The starting design is a 125-residue nanobody set against a PIN domain-containing protein from Burkholderiaceae, and modelling gives it no dependable position on that target. Every statement about binding here rests on a prediction of the interface, with structures and outcomes alike computed rather than measured.

Target sequence: MKALPTISKPVVLPDASVWFSAYAFGWGYRAFSIPAEVLREQLGAADTTRSQLALAFELGRKRISLSIEKCSSADAGERIALRTLDV

Starting nanobody: DVQLVESGGGLVQPGGSLRLSCAASGFTLSSYAMGWFRQAPGKEREFIGAILANESKAEYADSEQGRFTISRDNSKNTLYLQMNSLRPEDTAVYYCAKVEDDYSALLRAEFYDYWGQGTLVTVSS

In silico complex, binder last:
Amino acid sequence: MKALPTISKPVVLPDASVWFSAYAFGWGYRAFSIPAEVLREQLGAADTTRSQLALAFELGRKRISLSIEKCSSADAGERIALRTLDV
Amino acid sequence: DVQLVESGGGLVQPGGSLRLSCAASGFTLSSYAMGWFRQAPGKEREFIGAILANESKAEYADSEQGRFTISRDNSKNTLYLQMNSLRPEDTAVYYCAKVEDDYSALLRAEFYDYWGQGTLVTVSS
């Protein structure tokens, strides 16, 4: 059984993308962003308002954790853009 | 066998309250994310709120504005929806739903694998 990464609180940016970081022992710390399009289409946000994006993020945390579990580490600490949550 | 049975619906006056129940069998309710939806005549099923596995806190659609509360009683394997300050536009069939796994997106009905038969709530003066 693998431990899923622990995901931080989301930060909703003015461009409607959502930033977060994640940690798991052995996996490390990594920074991510999710475009509003992904939150709408794959996590069910009704629109791109802050409240809808935050709600979709909170109710999709397990799916986000699964999606990022398989990500290769990003060199130089760059924020990884999640263009899909398909695993 | 997973089964979900909603109850507690009925006729209520505007401003009134109802508590809906969702009795679960075939699985341990607290181990899964559970959602409440409703469907008014001629409309798509509308997300109300969801409670995550092993959490006591639920998340709600903004449209409910704090009028509804989701809770569960693990000793009875039962999910509840407490509805207050009911309005005629709350008239709908109310459904509880369960995901197959922990990885589903919970805002949209197509990600829920098991549904109850529904219980009708009518809010009428």
């Amino acid at each position: 059984m693998k431990a899923l990464p622990t995901i931080s609180k989301p930060v909703v940016l003015p461009d409607a993308s959502v930033w977060f970081s994640a940690y798991a022992f052995g996996w490390g710390y990594r920074a991510f962003s999710i475009p509003a399009e992904v939150l709408r289409e794959q996590l069910g946000a009704a629109d791109t308002t802050r409240s809808q994006l935050a709600l979709a993020f909170e109710l999709g945390r397990k799916r986000i954790s699964l999606s990022i579990e398989k990500c290769s580490s990003a060199d130089a600490g760059e924020r990884i853009a999640l263009r899909t949550l398909d695993v | 066998d997973v089964q979900l049975v909603e109850s507690g619906g009925g006729l209520v006056q505007p401003g009134g309250s109802l508590r809906l129940s969702c009795a679960a069998s075939g699985f341990t309710l607290s181990s899964y994310a559970m959602g409440w939806f409703r469907q008014a005549p001629g409309k798509e099923r509308e997300f109300i709120g969801a409670i995550l596995a092993n959490e006591s806190k639920a998340e709600y659609a903004d449209s409910e504005q704090g009028r509804f509360t989701i809770s569960r009683d693990n000793s009875k394997n039962t999910l509840y929806l407490q509805m207050n300050s009911l309005r005629p536009e709350d008239t709908a069939v109310y459904y509880c739903a369960k995901v197959e796994d922990d990885y589903s997106a919970l805002l949209r009905a197509e990600f829920y694998d098991y549904w109850g038969q529904g219980t009708l709530v009518t809010v009428s003066s």

Residues are numbered sequentially along each chain, not by an antibody scheme. All substitutions are in the nanobody, and each variant is compared with the running best, initially the starting design.

What happens when E59V in CDR2 is paired with L107Y in CDR3? Neither original residue has contacts that can be trusted. The pair is predicted to weaken binding. The variant cannot be placed reliably either, so the effects of losing a charge and adding an aromatic ring remain unexplained and inseparable.

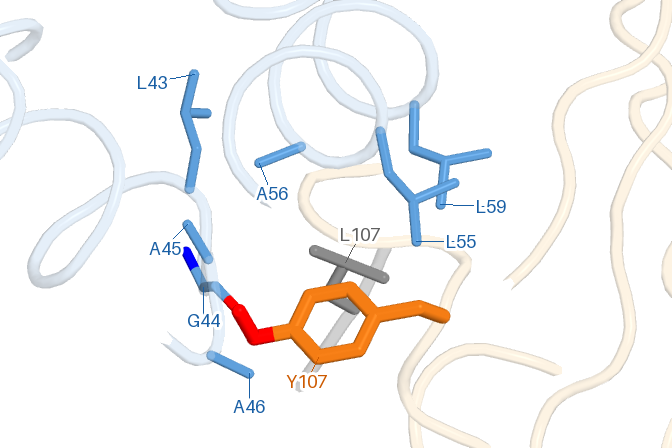
L107Y is shown with the old side chain gray, the new one orange, and target residues including L43, L55 and L59 blue. Here and below, any dashes link polar atoms that lie close in one sampled model; some don't hold up in repeat predictions, and the text doesn't count them.

How does R108Q fare, removing a positive charge from CDR3 where the arginine's partners are unknown? Predicted binding is weaker. With the pose still uncertain, no contact accounts for the loss.

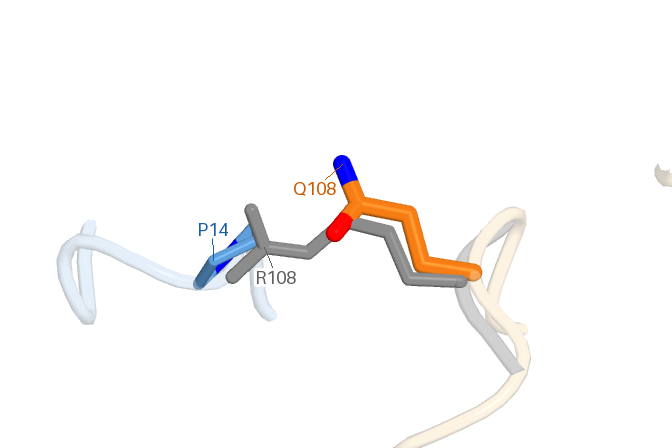
R108Q appears near target P14, with the old binder laid onto the new pose.

What about adding a negative charge to CDR3 through S104D? The serine has no assignable partner. This substitution is predicted to diminish binding, and again there is no trustworthy structure to say why.

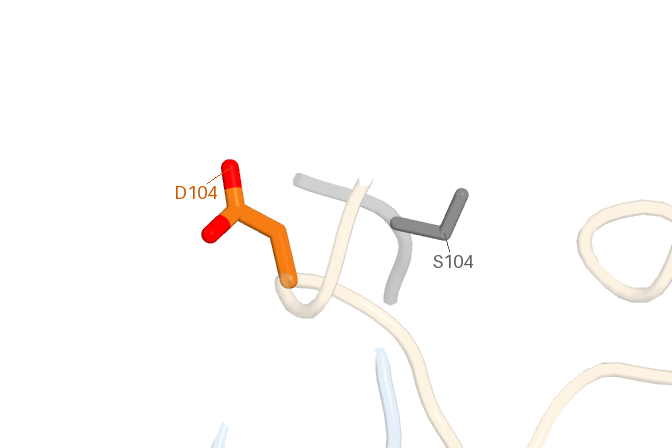
S104D is shown with the old binder laid onto the new pose and no target residue close enough to draw.

What follows from L107S, which trades a leucine of unknown contacts for a small polar residue? Predicted binding is weaker, so the starting design remains the running best. Lost hydrophobic surface may be responsible, though the placement is too uncertain to tell.

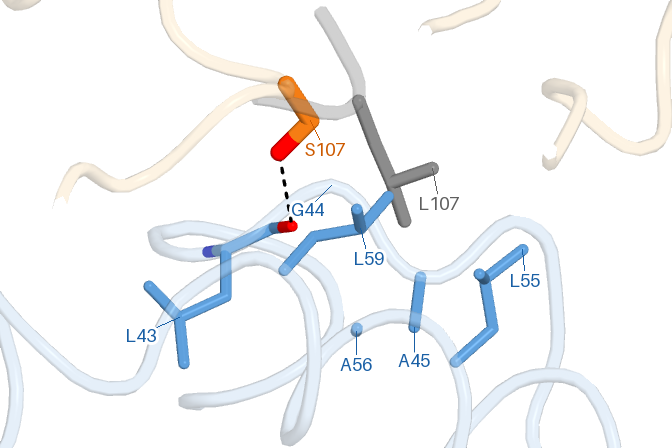
L107S is drawn among target residues including G44, L55, A56 and L59.

What does A105P do, putting proline into CDR3 in place of an alanine with no established contacts? It is predicted to strengthen binding greatly and becomes the running best. The nanobody now adopts a well-defined pose, with P105 against target L43. Proline restricts the backbone, so it plausibly holds the loop in a shape that fits the target.

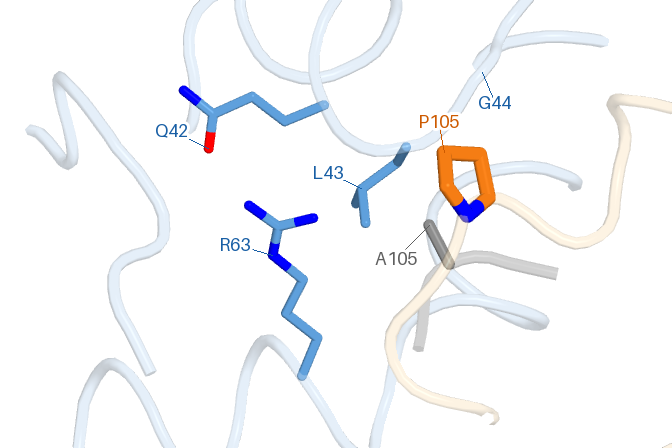
A105P is shown beside target Q42, L43, G44 and R63.

Binder D102, also in CDR3, rests against target K62 and forms a salt bridge with it; what is the effect of D102Y? The substitution is predicted to weaken binding. Tyrosine still touches K62 but cannot pair with its charge, and binder Y103 loses its own contact with that lysine. Both losses probably matter.

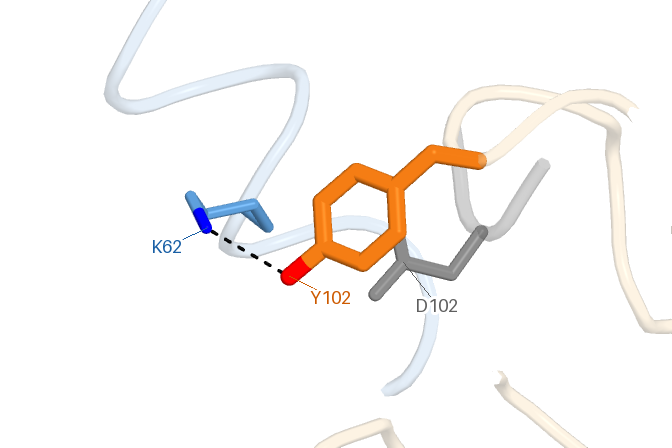
D102Y is shown next to target K62.

How does the smaller, neutral threonine of D102T compare with that salt-bridging aspartate? Predicted binding is weaker, and D102 stays. Threonine makes no lasting contact with the target, which suggests that the negative charge is useful here.

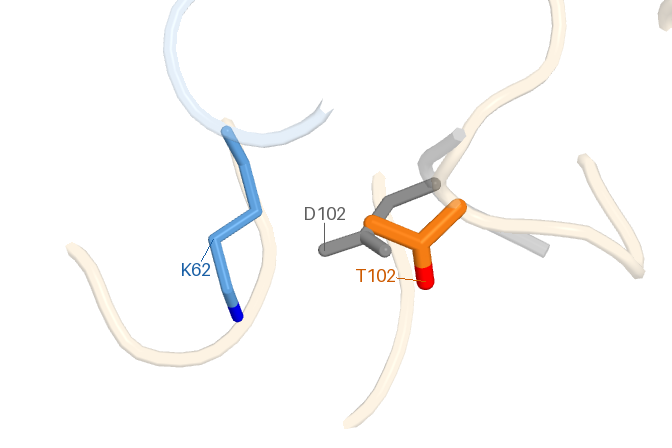
D102T is drawn with target K62.

What comes of combining S104A and L107I? Binder S104 has no consistent partner, while L107 lies against target G44, L55, A56 and L59. The pair is predicted to boost binding, and both substitutions are carried forward. A104 also lacks a steady partner, I107 keeps the leucine's contacts except target L59, and binder D102 loses its salt bridge. These contacts do not explain the gain, and neither substitution can be credited alone.

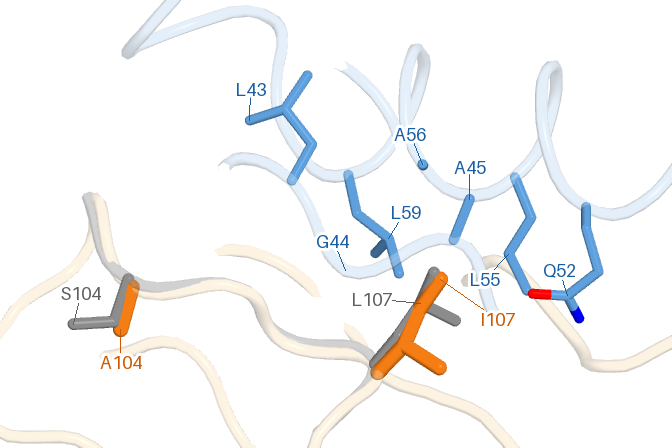
S104A and L107I appear with target residues including G44, L55, A56 and L59.

Binder R108 touches target G44; what does another proline, R108P, do to the loop? Predicted binding is much weaker. P108 still meets G44, while binder D62 gains a hydrogen bond to target S51 and binder I107 reaches target L59. The contacts leave the drop unexplained, but proline may impose an unsuitable backbone shape, or the arginine side chain itself may matter.

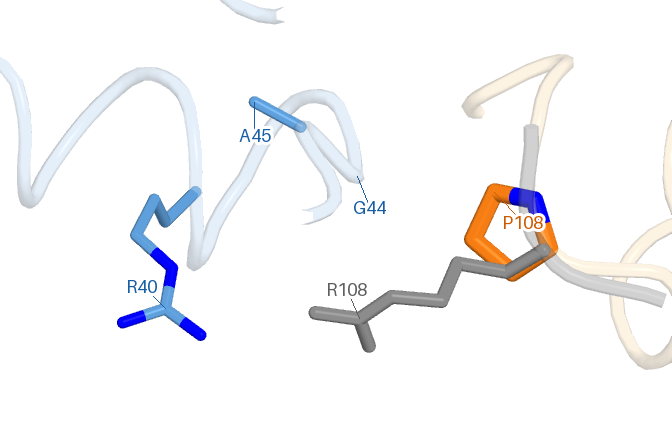
R108P is shown near target R40, G44 and A45.

What if I107L restores leucine alongside R108Q? Both outgoing residues touch target G44, and I107 also meets target L55 and A56. Together they are predicted to weaken binding sharply, and the pose becomes unreliable. The earlier R108Q result makes glutamine a suspect, but this variant cannot apportion the loss.

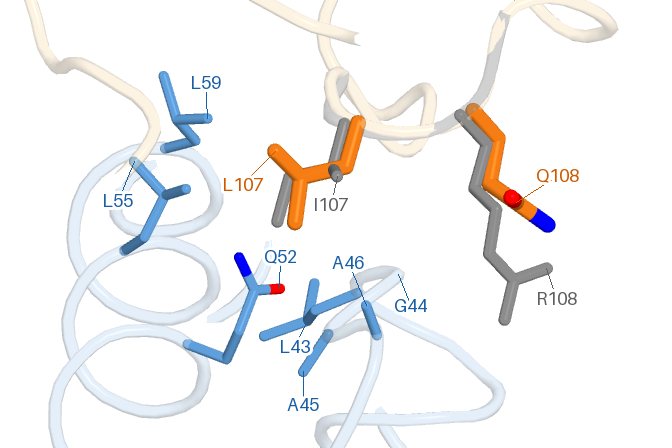
I107L and R108Q are laid onto the earlier pose, near target residues including G44, L55 and L59.

How does Y103L fare in CDR3? The tyrosine lies against target K62, R63 and L66, with a backbone hydrogen bond to R63. Predicted binding is stronger, making this the running best. Leucine lacks the hydrogen bond but keeps those neighbours and adds target V87, while binder D102 regains its salt bridge with K62. A compact aliphatic side chain may fit better between L66, V87 and the hydrocarbon stems of the target's basic residues.

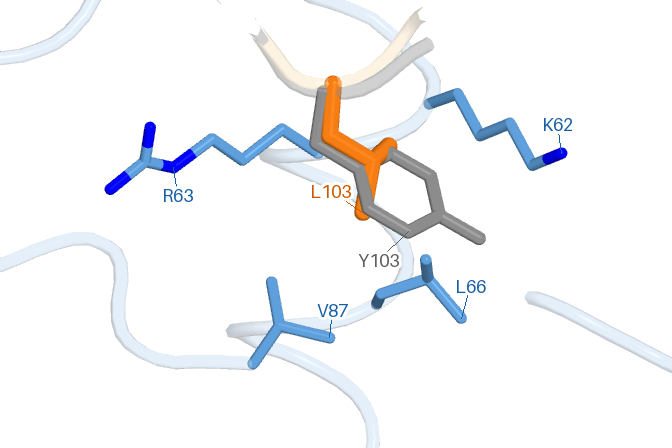
Y103L is drawn with target K62, R63, L66 and V87.

With the surrounding loop changed, what happens when P105A returns alanine to the position touching target L43? The reversal is predicted to diminish binding greatly. Alanine still touches L43, but binder L103 loses target V87. Binder D62 gains a hydrogen bond to target S51, and binder D102 adds packing with target K62. Since the L43 contact survives, proline's value seems to lie in shaping the loop.

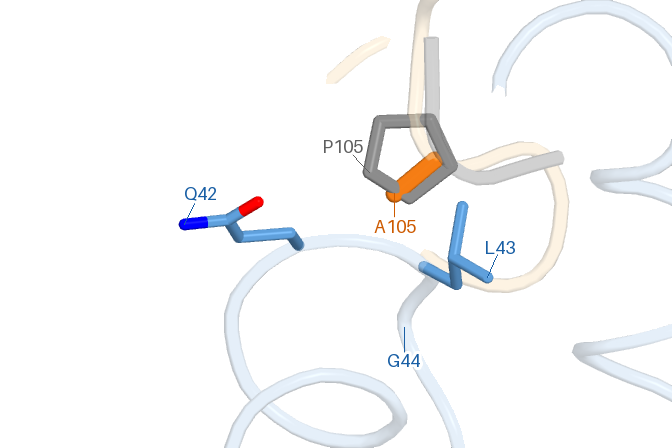
P105A appears beside target Q42, L43 and G44.

What results from L103Y together with P105E? Binder L103 contacts target K62, R63, L66 and V87, and binder P105 contacts target L43. Predicted binding is far weaker, and the nanobody has no dependable placement. Glutamate may loosen the loop and put charge beside a leucine, although the returning tyrosine could also contribute.

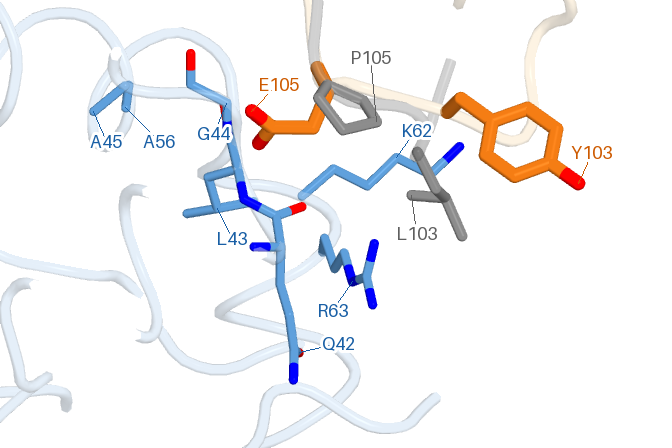
L103Y and P105E are laid onto the earlier pose, with target residues including L43, K62 and R63.

Binder I107 sits against target G44, L55 and A56; how does I107S compare? It is predicted to weaken binding. Serine hydrogen-bonds to the backbone of G44, which binder P105 now also touches, but the isoleucine's packing is gone. The polar bond apparently does not repay the loss of cover over this nonpolar patch.

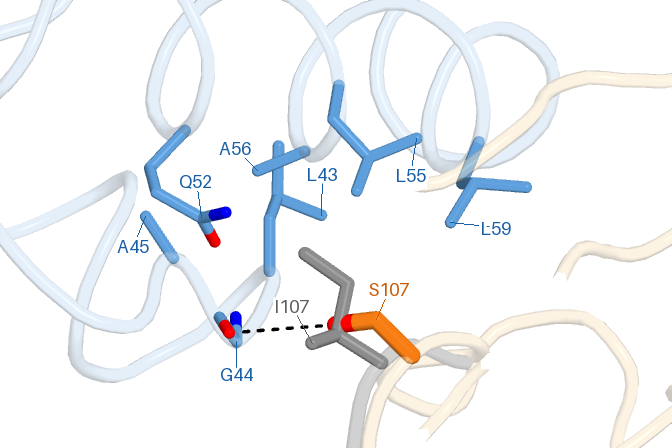
I107S is shown among target residues including G44, L55 and A56.

What does P105L achieve, offering a larger hydrophobic side chain where proline meets target L43? Predicted binding is much weaker. Leucine touches target Q42, L43 and G44, binder I107 reaches target L59, and binder R108 hydrogen-bonds to the backbone of target R40. A loss despite broader contact again points to proline's backbone constraint.

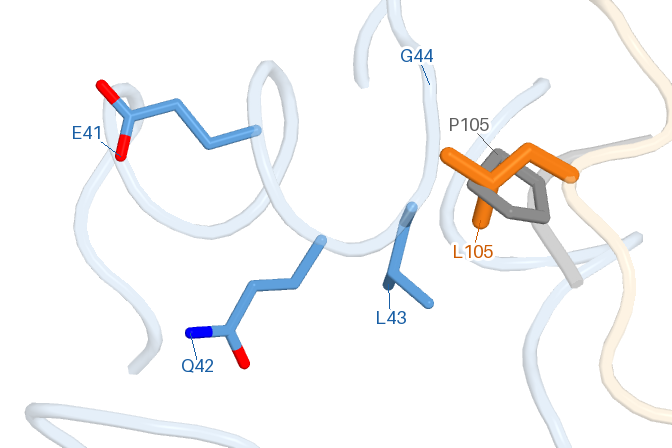
P105L is drawn beside target E41, Q42, L43 and G44.

How do the small residues of D102G and P105S serve in place of the aspartate paired with target K62 and the proline on target L43? They are predicted to diminish binding severely, and no reliable pose remains. Added flexibility and lost charge are both plausible causes.

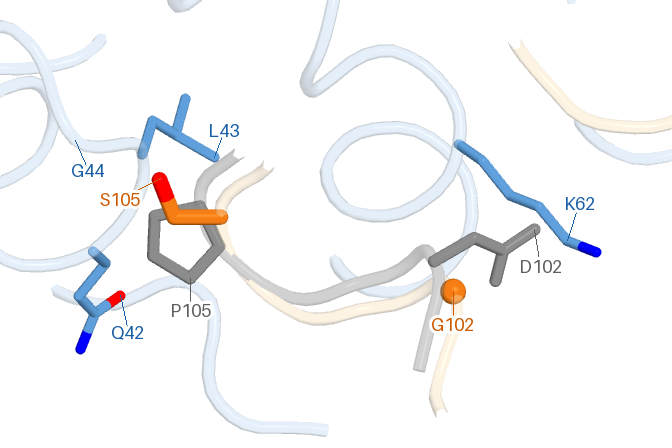
D102G and P105S appear with target Q42, L43, G44 and K62.

What if those same partners of target K62 and L43 both become glutamate, through D102E and P105E? Predicted binding is far weaker, with the placement uncertain. Position 102 keeps its charge, so the missing proline is the likelier cause, though the longer acid is not tested alone.

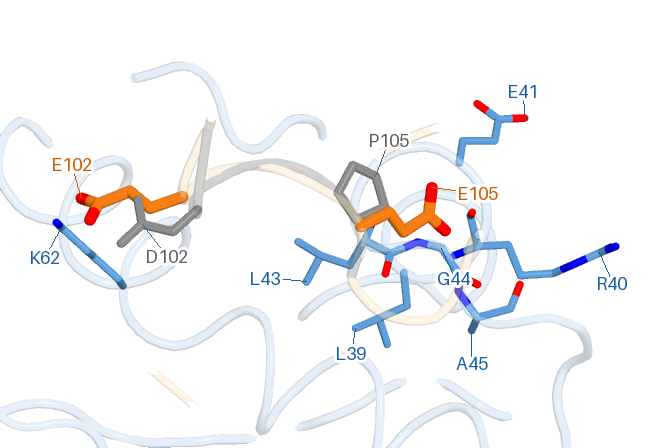
D102E and P105E are laid onto the earlier pose, near target residues including E41, L43 and K62.

What is the effect of the aromatic pair L103H and P105W? The leucine spans target K62, R63, L66 and V87, and the proline meets target L43. This variant is predicted to weaken binding greatly and cannot be positioned with confidence. Histidine's polarity, tryptophan's bulk and a less constrained loop could each play a part.

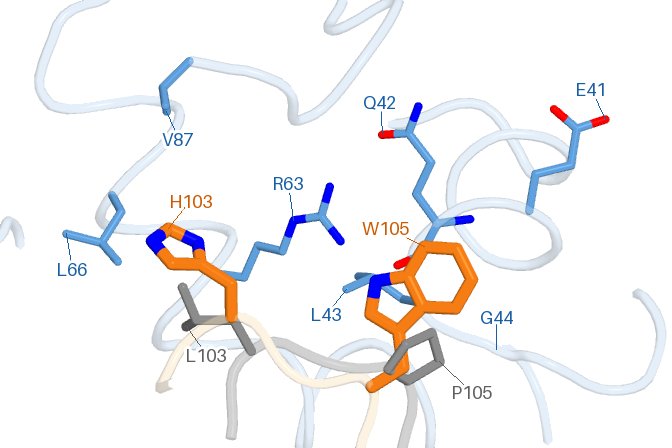
L103H and P105W are shown with target residues including L43, R63, L66 and V87.

The best design overall carries Y103L, S104A, A105P and L107I. Its predicted binding is far stronger than the starting design's, and its interface is confidently modelled.

Final nanobody: DVQLVESGGGLVQPGGSLRLSCAASGFTLSSYAMGWFRQAPGKEREFIGAILANESKAEYADSEQGRFTISRDNSKNTLYLQMNSLRPEDTAVYYCAKVEDDLAPLIRAEFYDYWGQGTLVTVSS

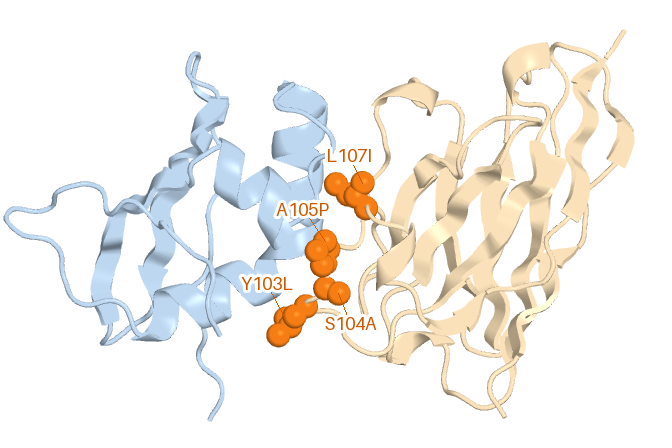
The whole final complex shows the target in pale blue and the binder in pale orange, with side chains that differ from the start as orange spheres.

The predictions favor a constrained, largely aliphatic stretch of CDR3 against a mostly helical target surface. The clearest preference is for proline at binder position 105, beside target L43. Leucine suits position 103, reaching target K62, R63, L66 and V87, and a branched hydrophobic residue suits 107, covering target G44, L55 and A56. Isoleucine's edge there is seen only together with alanine at 104. On either side, aspartate is favored at 102, opposite target K62, and arginine at 108, beside target G44.

Binder F47, L52 and L106 gather around target L59, and binder D62 touches target S51, though none is varied. Binder E59 lies near the like charge of target E58, but its only replacement comes in a pair with weaker predicted binding. The predictions argue against replacing the proline at 105, removing the charge at 102 or 108, and placing aspartate at 104 or serine at 107. They also caution against judging a variant by added contacts, which here often accompany weaker predicted binding.